Binding the Exposed Strands of a Type III Secretion Chaperone

The site on this type III secretion system chaperone from Robbsia andropogonis posed a problem of mixed chemistry. Its strands presented aromatic rings and methionines among charged and polar groups, so a binder had to cover a greasy surface while satisfying the polar atoms around it. All structures and outcomes described here were computed, and none was checked by experiment.

Target: MPTANDLLTTLAQQAGLPLTFDANGWCMFEIDGLWVALHRTPSHLIMHGMIGAYPDRLDDATFWRDALFRNTATLKTAGAAISMHDGRTLILTRPVANDLPDINSIGALSVTFVDTLRGLAAALPMADTTPLPSAASDGGMLPMFGGPYMAV

Starting binder, a 70-residue minibinder: MKKIYISSNSPELLKDLLKLFNEEYGDKDIEDLSDEELKELFEKFKKKHDPARAQRAINFFKFYRSQLKL

Computed backbone of the complex, before any changes:
């Protein structure tokens, strides 16, 4: 029977990353500043991604309603759900059955997951303690060298 | 008994937090830390790092810990 270990081994080969599970069955890594954790269970490899933390929005019902509304599209397009943890942290979660019919599709599923995570993080910005973007973020105004790397 | 292993792929800040946990509480399972022990761990960690970036690692650590209790 295929296992989450088989999925991770295949993903590691496809991504060119040395991905391994820890003793608790978790594999954590960073892609383009996005934090991803893979959790091995008996029936699934579960993908988790940190969308953000929002301690300054605890009483902002419009924000949380928007995050909940986004679950409709997220489930339909990426097979993933948005959940809130500790009352302030949004996590994207996608279970992948260990008996995935085409094990080689794990890479494409992971790309879709990361793209979805990237989009949600951008759409649901964390409260930022850094200076307003007009000053600090303009330091990256050299896009002319961003051919292969500018998409990030 | 569950130990936390630091993967070479882990985000650098999360790696540092997991390392600090292992150094300070290595004989305990992560889910068994008291609220007071967690606060002490997080305060030590925040002293070493940029506050906003440290908080990100702390939030992910708390999520990870919450999943071990399930």
């Amino acid at each position: 029977m295929p296992t989450a270990n088989d999925l991770l081994t295949t993903l590691a080969q496809q991504a060119g990353l040395p991905l391994t599970f820890d003793a608790n069955g978790w594999c954590m890594f960073e892609i383009d500043g996005l934090w991803v954790a893979l959790h091995r269970t008996p029936s699934h490899l579960i993908m988790h991604g940190m969308i953000g933390a929002y301690p300054d929005r605890l009483d902002d019902a419009t924000f949380w309603r928007d995050a909940l509304f986004r679950n409709t599209a997220t489930l339909k397009t990426a097979g993933a759900a948005i959940s809130m943890h500790d009352g302030r942290t949004l996590i994207l979660t996608r279970p992948v059955a260990n008996d995935l019919p085409d094990i080689n599709s794990i890479g494409a599923l992971s790309v879709t997951f990361v793209d979805t995570l990237r989009g949600l993080a951008a759409a649901l910005p964390m409260a930022d303690t850094t200076p307003l973007p007009s000053a600090a973020s303009d330091g990256g105004m050299l896009p002319m060298f961003g051919g292969p790397y500018m998409a990030v | 008994m569950k130990k936390i292993y630091i993967s070479s792929n882990s985000p650098e800040l999360l790696k540092d937090l997991l390392k600090l946990f292992n150094e300070e509480y290595g004989d305990k399972d992560i889910e068994d830390l008291s609220d007071e022990e967690l606060k002490e761990l997080f305060e030590k960690f925040k002293k070493k790092h940029d506050p906003a970036r440290a908080q990100r690692a702390i939030n992910f650590f708390k999520f990870y810990r919450s999943q071990l209790k399930l």

The binder initially met the target through its N-terminal loop, L14 of helix 1 and one face of helix 3. Each variant was compared with the parent sequence, the best design up to that point. Swaps always refer to the binder.

1. P11L in the loop and Q67M in helix 3 were predicted to be strongly deleterious. The proline had nestled against target F29, E30 and W35, and the glutamine against target W26. The variant could not be placed reliably, so either swap might have been responsible.

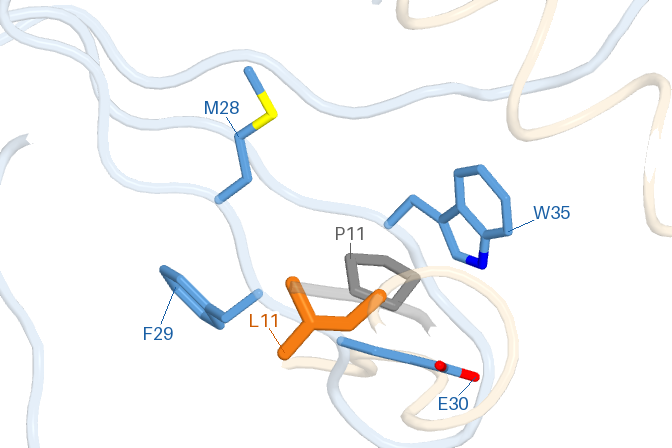
P11L, overlaid on the parent pose beside target M28, F29, E30 and W35, with the old side chain gray, the new one orange and target residues blue. These views use one predicted model apiece and draw its polar contacts as dashes; the description keeps to bonds found in a majority of the models.

2. With L14N in helix 1 and R56A in helix 3, predicted affinity fell steeply. The leucine had covered target M28 and W35, while the arginine lay across target W35 and M50 and hydrogen-bonded to the G33 backbone. No dependable pose emerged, perhaps because both swaps withdrew nonpolar surface from the tryptophan.

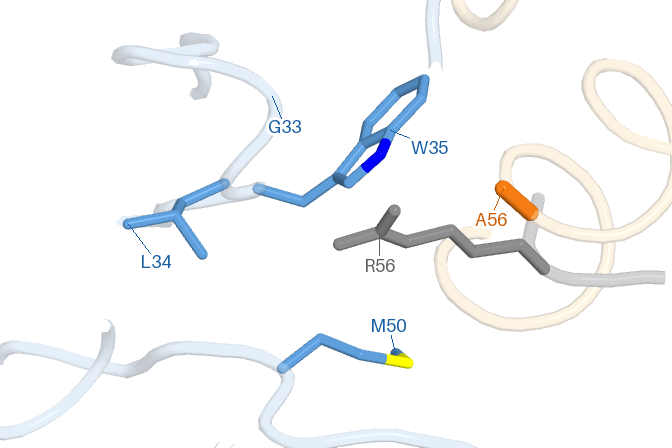
R56A with target G33, L34, W35 and M50.

3. The loop swap S10V was predicted to be beneficial and entered the parent sequence. Serine's backbone hydrogen bond with target M28 gave way to nonpolar contact from valine, and binder N9 gained a backbone hydrogen bond with target E30. Valine favors extended conformations, which may have helped the loop settle along the strand.

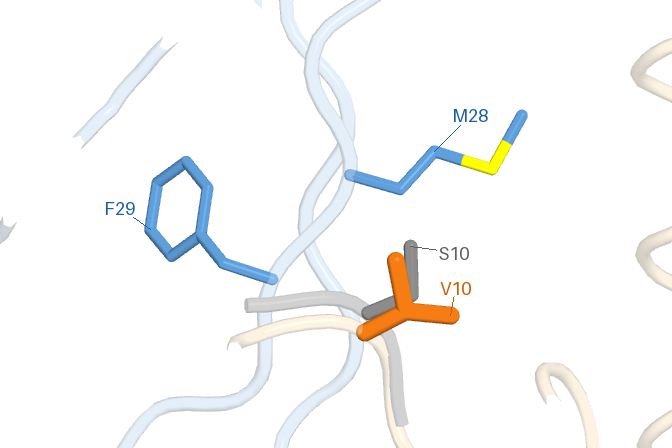
S10V with target M28 and F29.

4. A57M, K62H and L68A, all in helix 3, brought a large fall in predicted affinity. The original residues had, respectively, rested on target W35, grazed D86 and touched N24. Methionine may have crowded the tryptophan, but without a credible pose the swaps could not be separated.

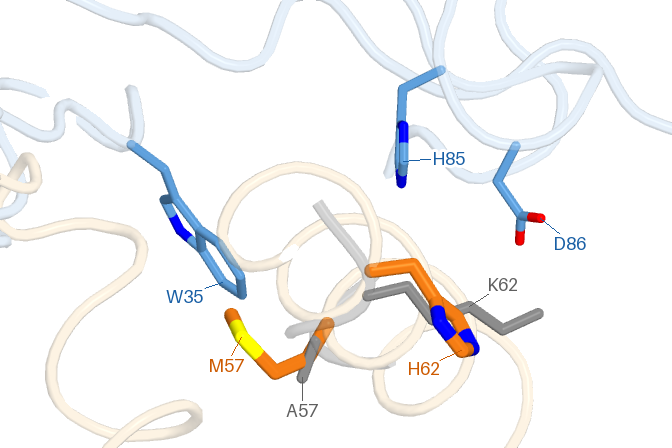
K62H and A57M, overlaid on the parent pose, with target W35, H85 and D86.

5. Pairing V10G in the loop with A57L in helix 3 was predicted to be deleterious. Glycine gave up valine's contact with target M28. Leucine still met target W35, but the binder shifted and its N9 lost the backbone bond to target E30. The larger side chain may have pushed the helix aside.

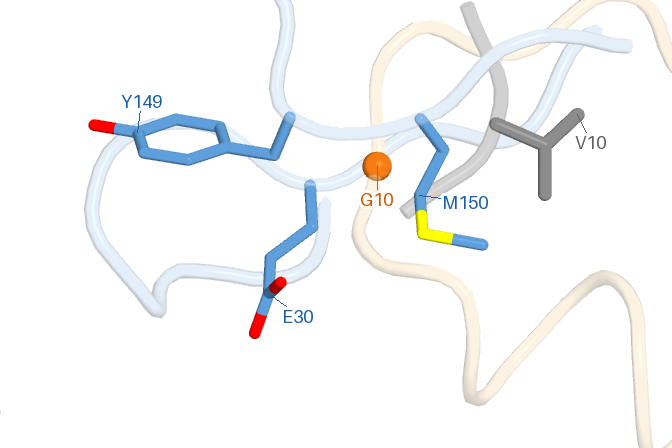
V10G, with the old binder overlaid on the new pose, near target E30, Y149 and M150.

6. Predicted affinity also fell with A57L and Q67E in helix 3. Both positions kept their target partners, W35 and W26, yet the loop lost contacts with target M28, F29 and E30. This second loss involving leucine cast suspicion on bulk at position 57.

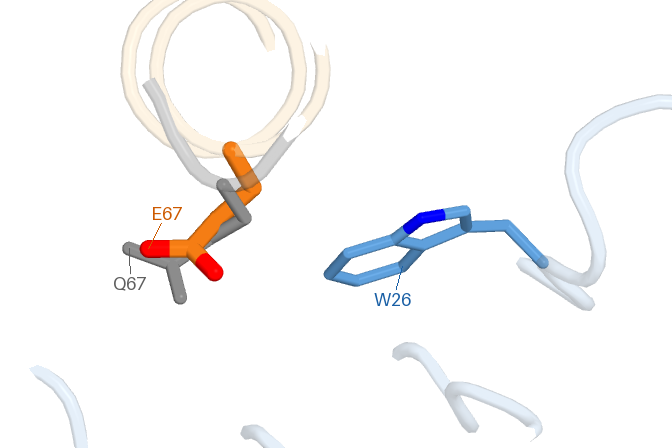
Q67E with target W26.

7. P11D in the loop and A52V in helix 3 were predicted to be highly deleterious. Aspartate lost proline's contact with target F29 and brought a negative charge close to target E30, a likely source of repulsion. Valine lost alanine's marginal contact with target D128, and the binder moved.

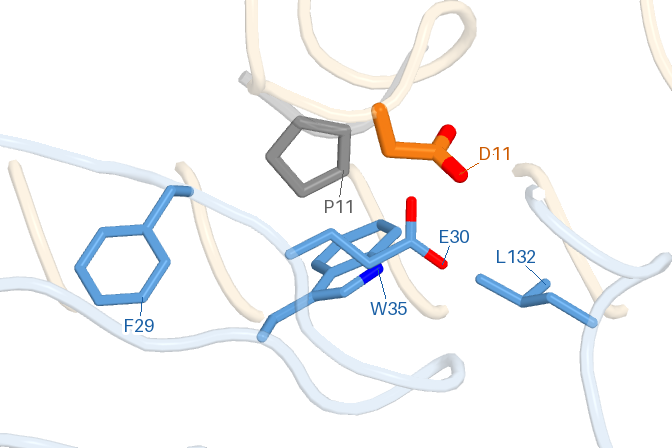
P11D with target F29, E30, W35 and L132.

8. Three loop swaps, I6P, S7N and V10G, raised predicted affinity and were all carried forward. Serine had only brushed target M28, whereas asparagine hydrogen-bonded to target T20 and the backbones of P18 and T20, and lay against L19 and C27. Its amide, both donor and acceptor, plausibly anchored the loop. Position 6 made no lasting contact before or after, and glycine merely skimmed the strand that valine had touched, though both swaps could have reshaped the loop. The gain belonged to the set.

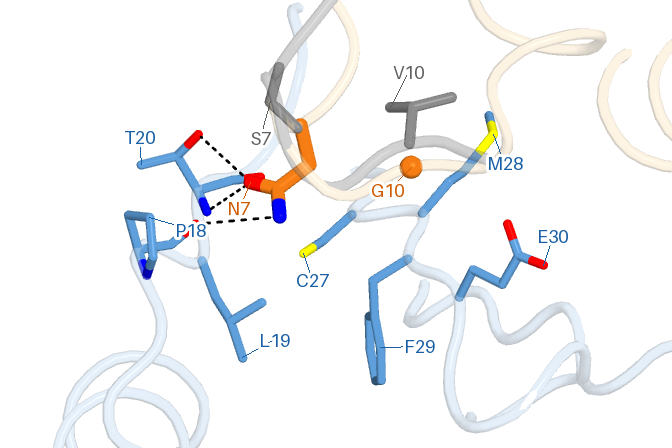
S7N and V10G with target P18, L19, T20, C27, M28, F29 and E30.

9. Predicted affinity dropped sharply with Y5R and P11S in the loop and L18V in helix 1. Positions 5 and 18 lost faint contacts with target D22 and M28. Serine left proline's place at target F29, E30 and W35 for V152, and the displaced binder lost hydrogen bonds to target T20 and E30.

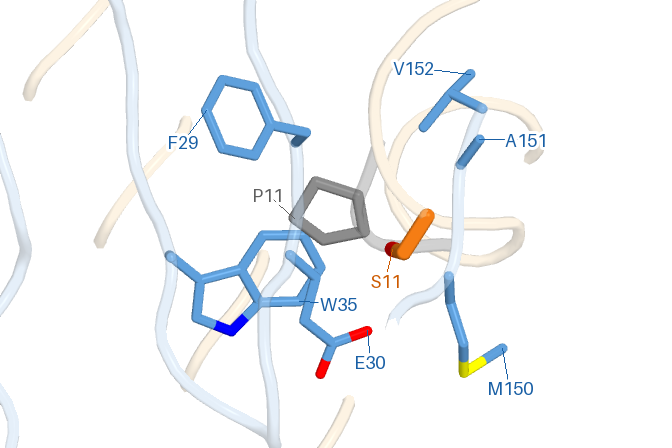
P11S with target F29, E30, W35, M150, A151 and V152.

10. K19D in helix 1, with L38V and K47S in helix 2, was predicted to be deleterious. None of these positions held the target before or after, so direct contacts offered no explanation. The binder's fold may have been affected, since all the new residues favor helices less, and its N7 lost a hydrogen bond to target T20.

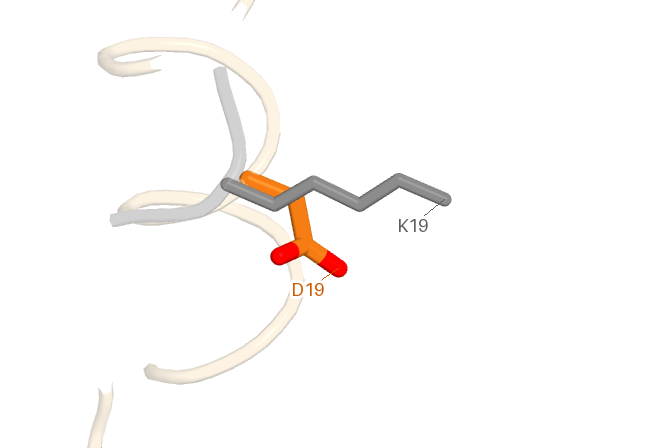
K19D, with no target residue near enough to be drawn.

11. F45L in helix 2 and Q67E in helix 3 were predicted to be neutral, and the parent sequence was retained. Position 45 stayed clear of the target, and glutamate lay against target W26 as the similarly shaped glutamine had. This apparent tolerance pointed further toward A57L as the liability in variant 6.

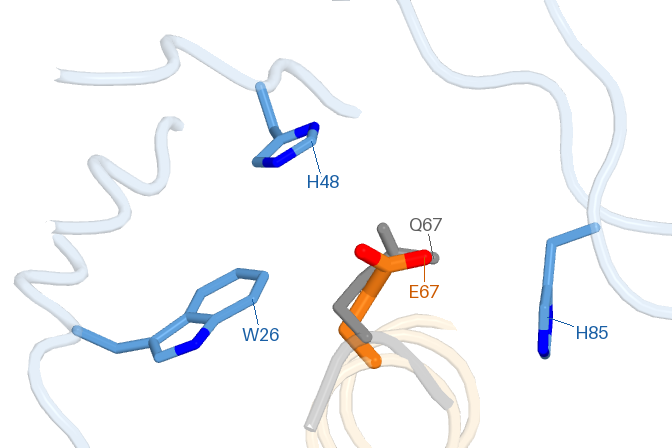
Q67E with target W26, H48 and H85.

12. On its own, the loop swap P11S caused a large fall in predicted affinity. Serine abandoned target F29 and W35 and scarcely reached E30, while binder N7 and N9 lost hydrogen bonds to target T20 and E30 as the pose moved. Proline probably supplied both a nonpolar ring for the aromatic surface and a rigid backbone that aligned its neighbors.

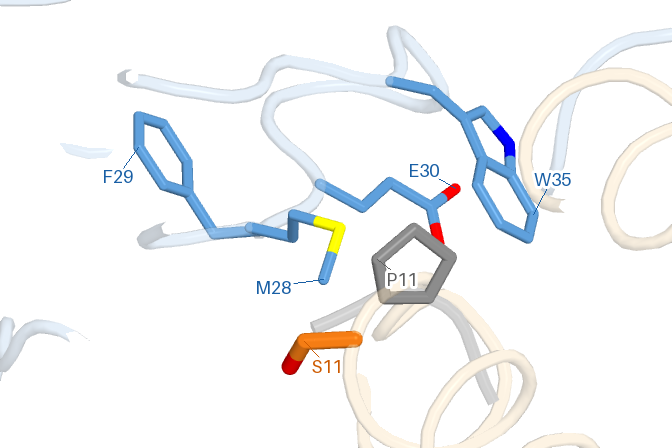
P11S with target M28, F29, E30 and W35.

13. F42Y in helix 2 and A57L in helix 3 lowered predicted affinity. Position 42 remained away from the target. Leucine took alanine's place on target W35, but the binder shifted, its R56 left that ring, and its N9 lost the bond to target E30. A new salt bridge from binder R53 to target E30 evidently did not compensate.

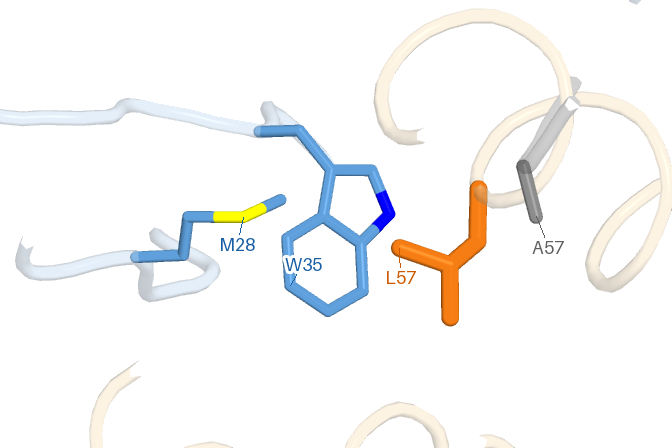
A57L with target M28 and W35.

14. N9D in the loop and F63M in helix 3 were predicted to be severely deleterious. Asparagine had paired its backbone with target E30, and phenylalanine had sat among target W26, H48, H85 and I91. With no trustworthy pose, repulsion from E30 and loss of the aromatic ring both remained possible causes.

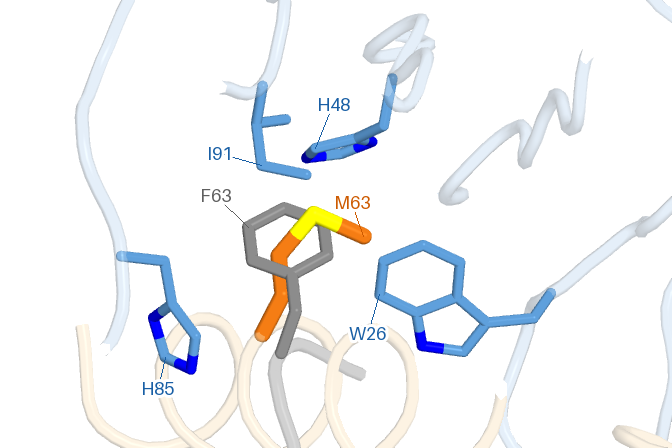
F63M with target W26, H48, H85 and I91.

15. Predicted affinity rose with N59D in helix 3 and L70Q at the C-terminus, and both joined the parent sequence. Asparagine had hydrogen-bonded to target T89, whereas aspartate stayed against T89 and formed a salt bridge with target R88. This charge pairing was the likelier cause, since position 70 made no persistent contact, although neither swap was tried alone.

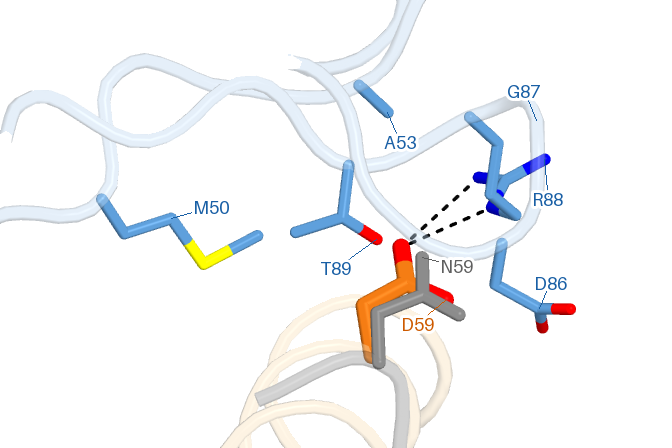
N59D with target M50, A53, D86, G87, R88 and T89.

16. N22D in helix 1 and A57L in helix 3 were predicted to be deleterious. Binder position 22 stayed off the interface. Leucine again met target W35 in a shifted pose that separated binder R56 from W35, P11 from F29 and N9 from E30. A57L was never isolated, but its repeated association with losses suggested limited room beside the tryptophan.

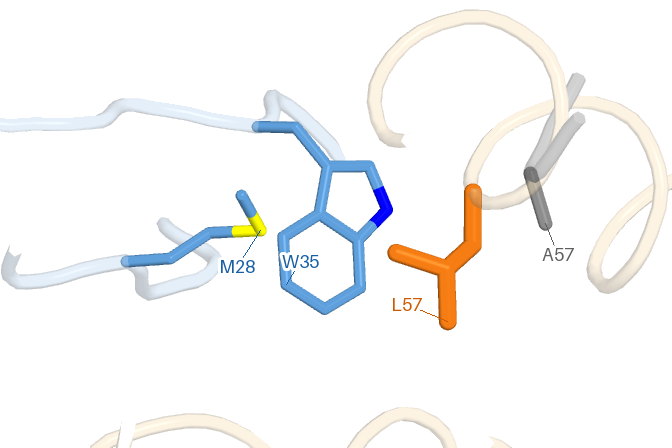
A57L with target M28 and W35.

Variant 15 was the best design overall. It carried I6P, S7N, S10G, N59D and L70Q, had a confidently modelled interface, and was predicted to bind far better than the starting binder.

Final binder: MKKIYPNSNGPELLKDLLKLFNEEYGDKDIEDLSDEELKELFEKFKKKHDPARAQRAIDFFKFYRSQLKQ

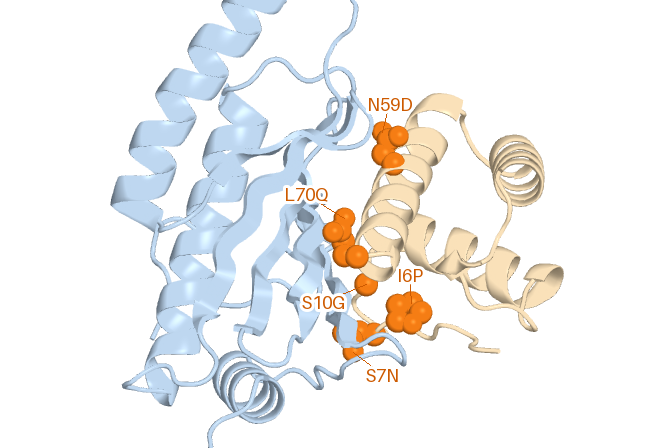
The final complex, with the target pale blue, the binder pale orange and side chains that differ from the start as orange spheres.

The predictions favored a loop fastened along the target's strand, with binder N7 hydrogen-bonding to target T20 and M28, N9 pairing its backbone with target E30, and above all proline at 11 against target F29 and W35. That tryptophan was also covered by the binder's nonpolar L14 and F60, long R56 and small A57. Further along helix 3, the best model placed aromatic F63 and Y64 around target W26 and matched charges at the rim: binder D59 with target R88, K62 with D86, and R56 with D128. Several of these residues were never varied alone, or at all, so their roles remained inferred. Position 67 appeared to accept glutamine or glutamate. The predictions argued against replacing P11, enlarging A57, placing acidic side chains beside target E30, stripping nonpolar cover from the target's tryptophans, and assuming that helix positions outside the interface could be changed freely.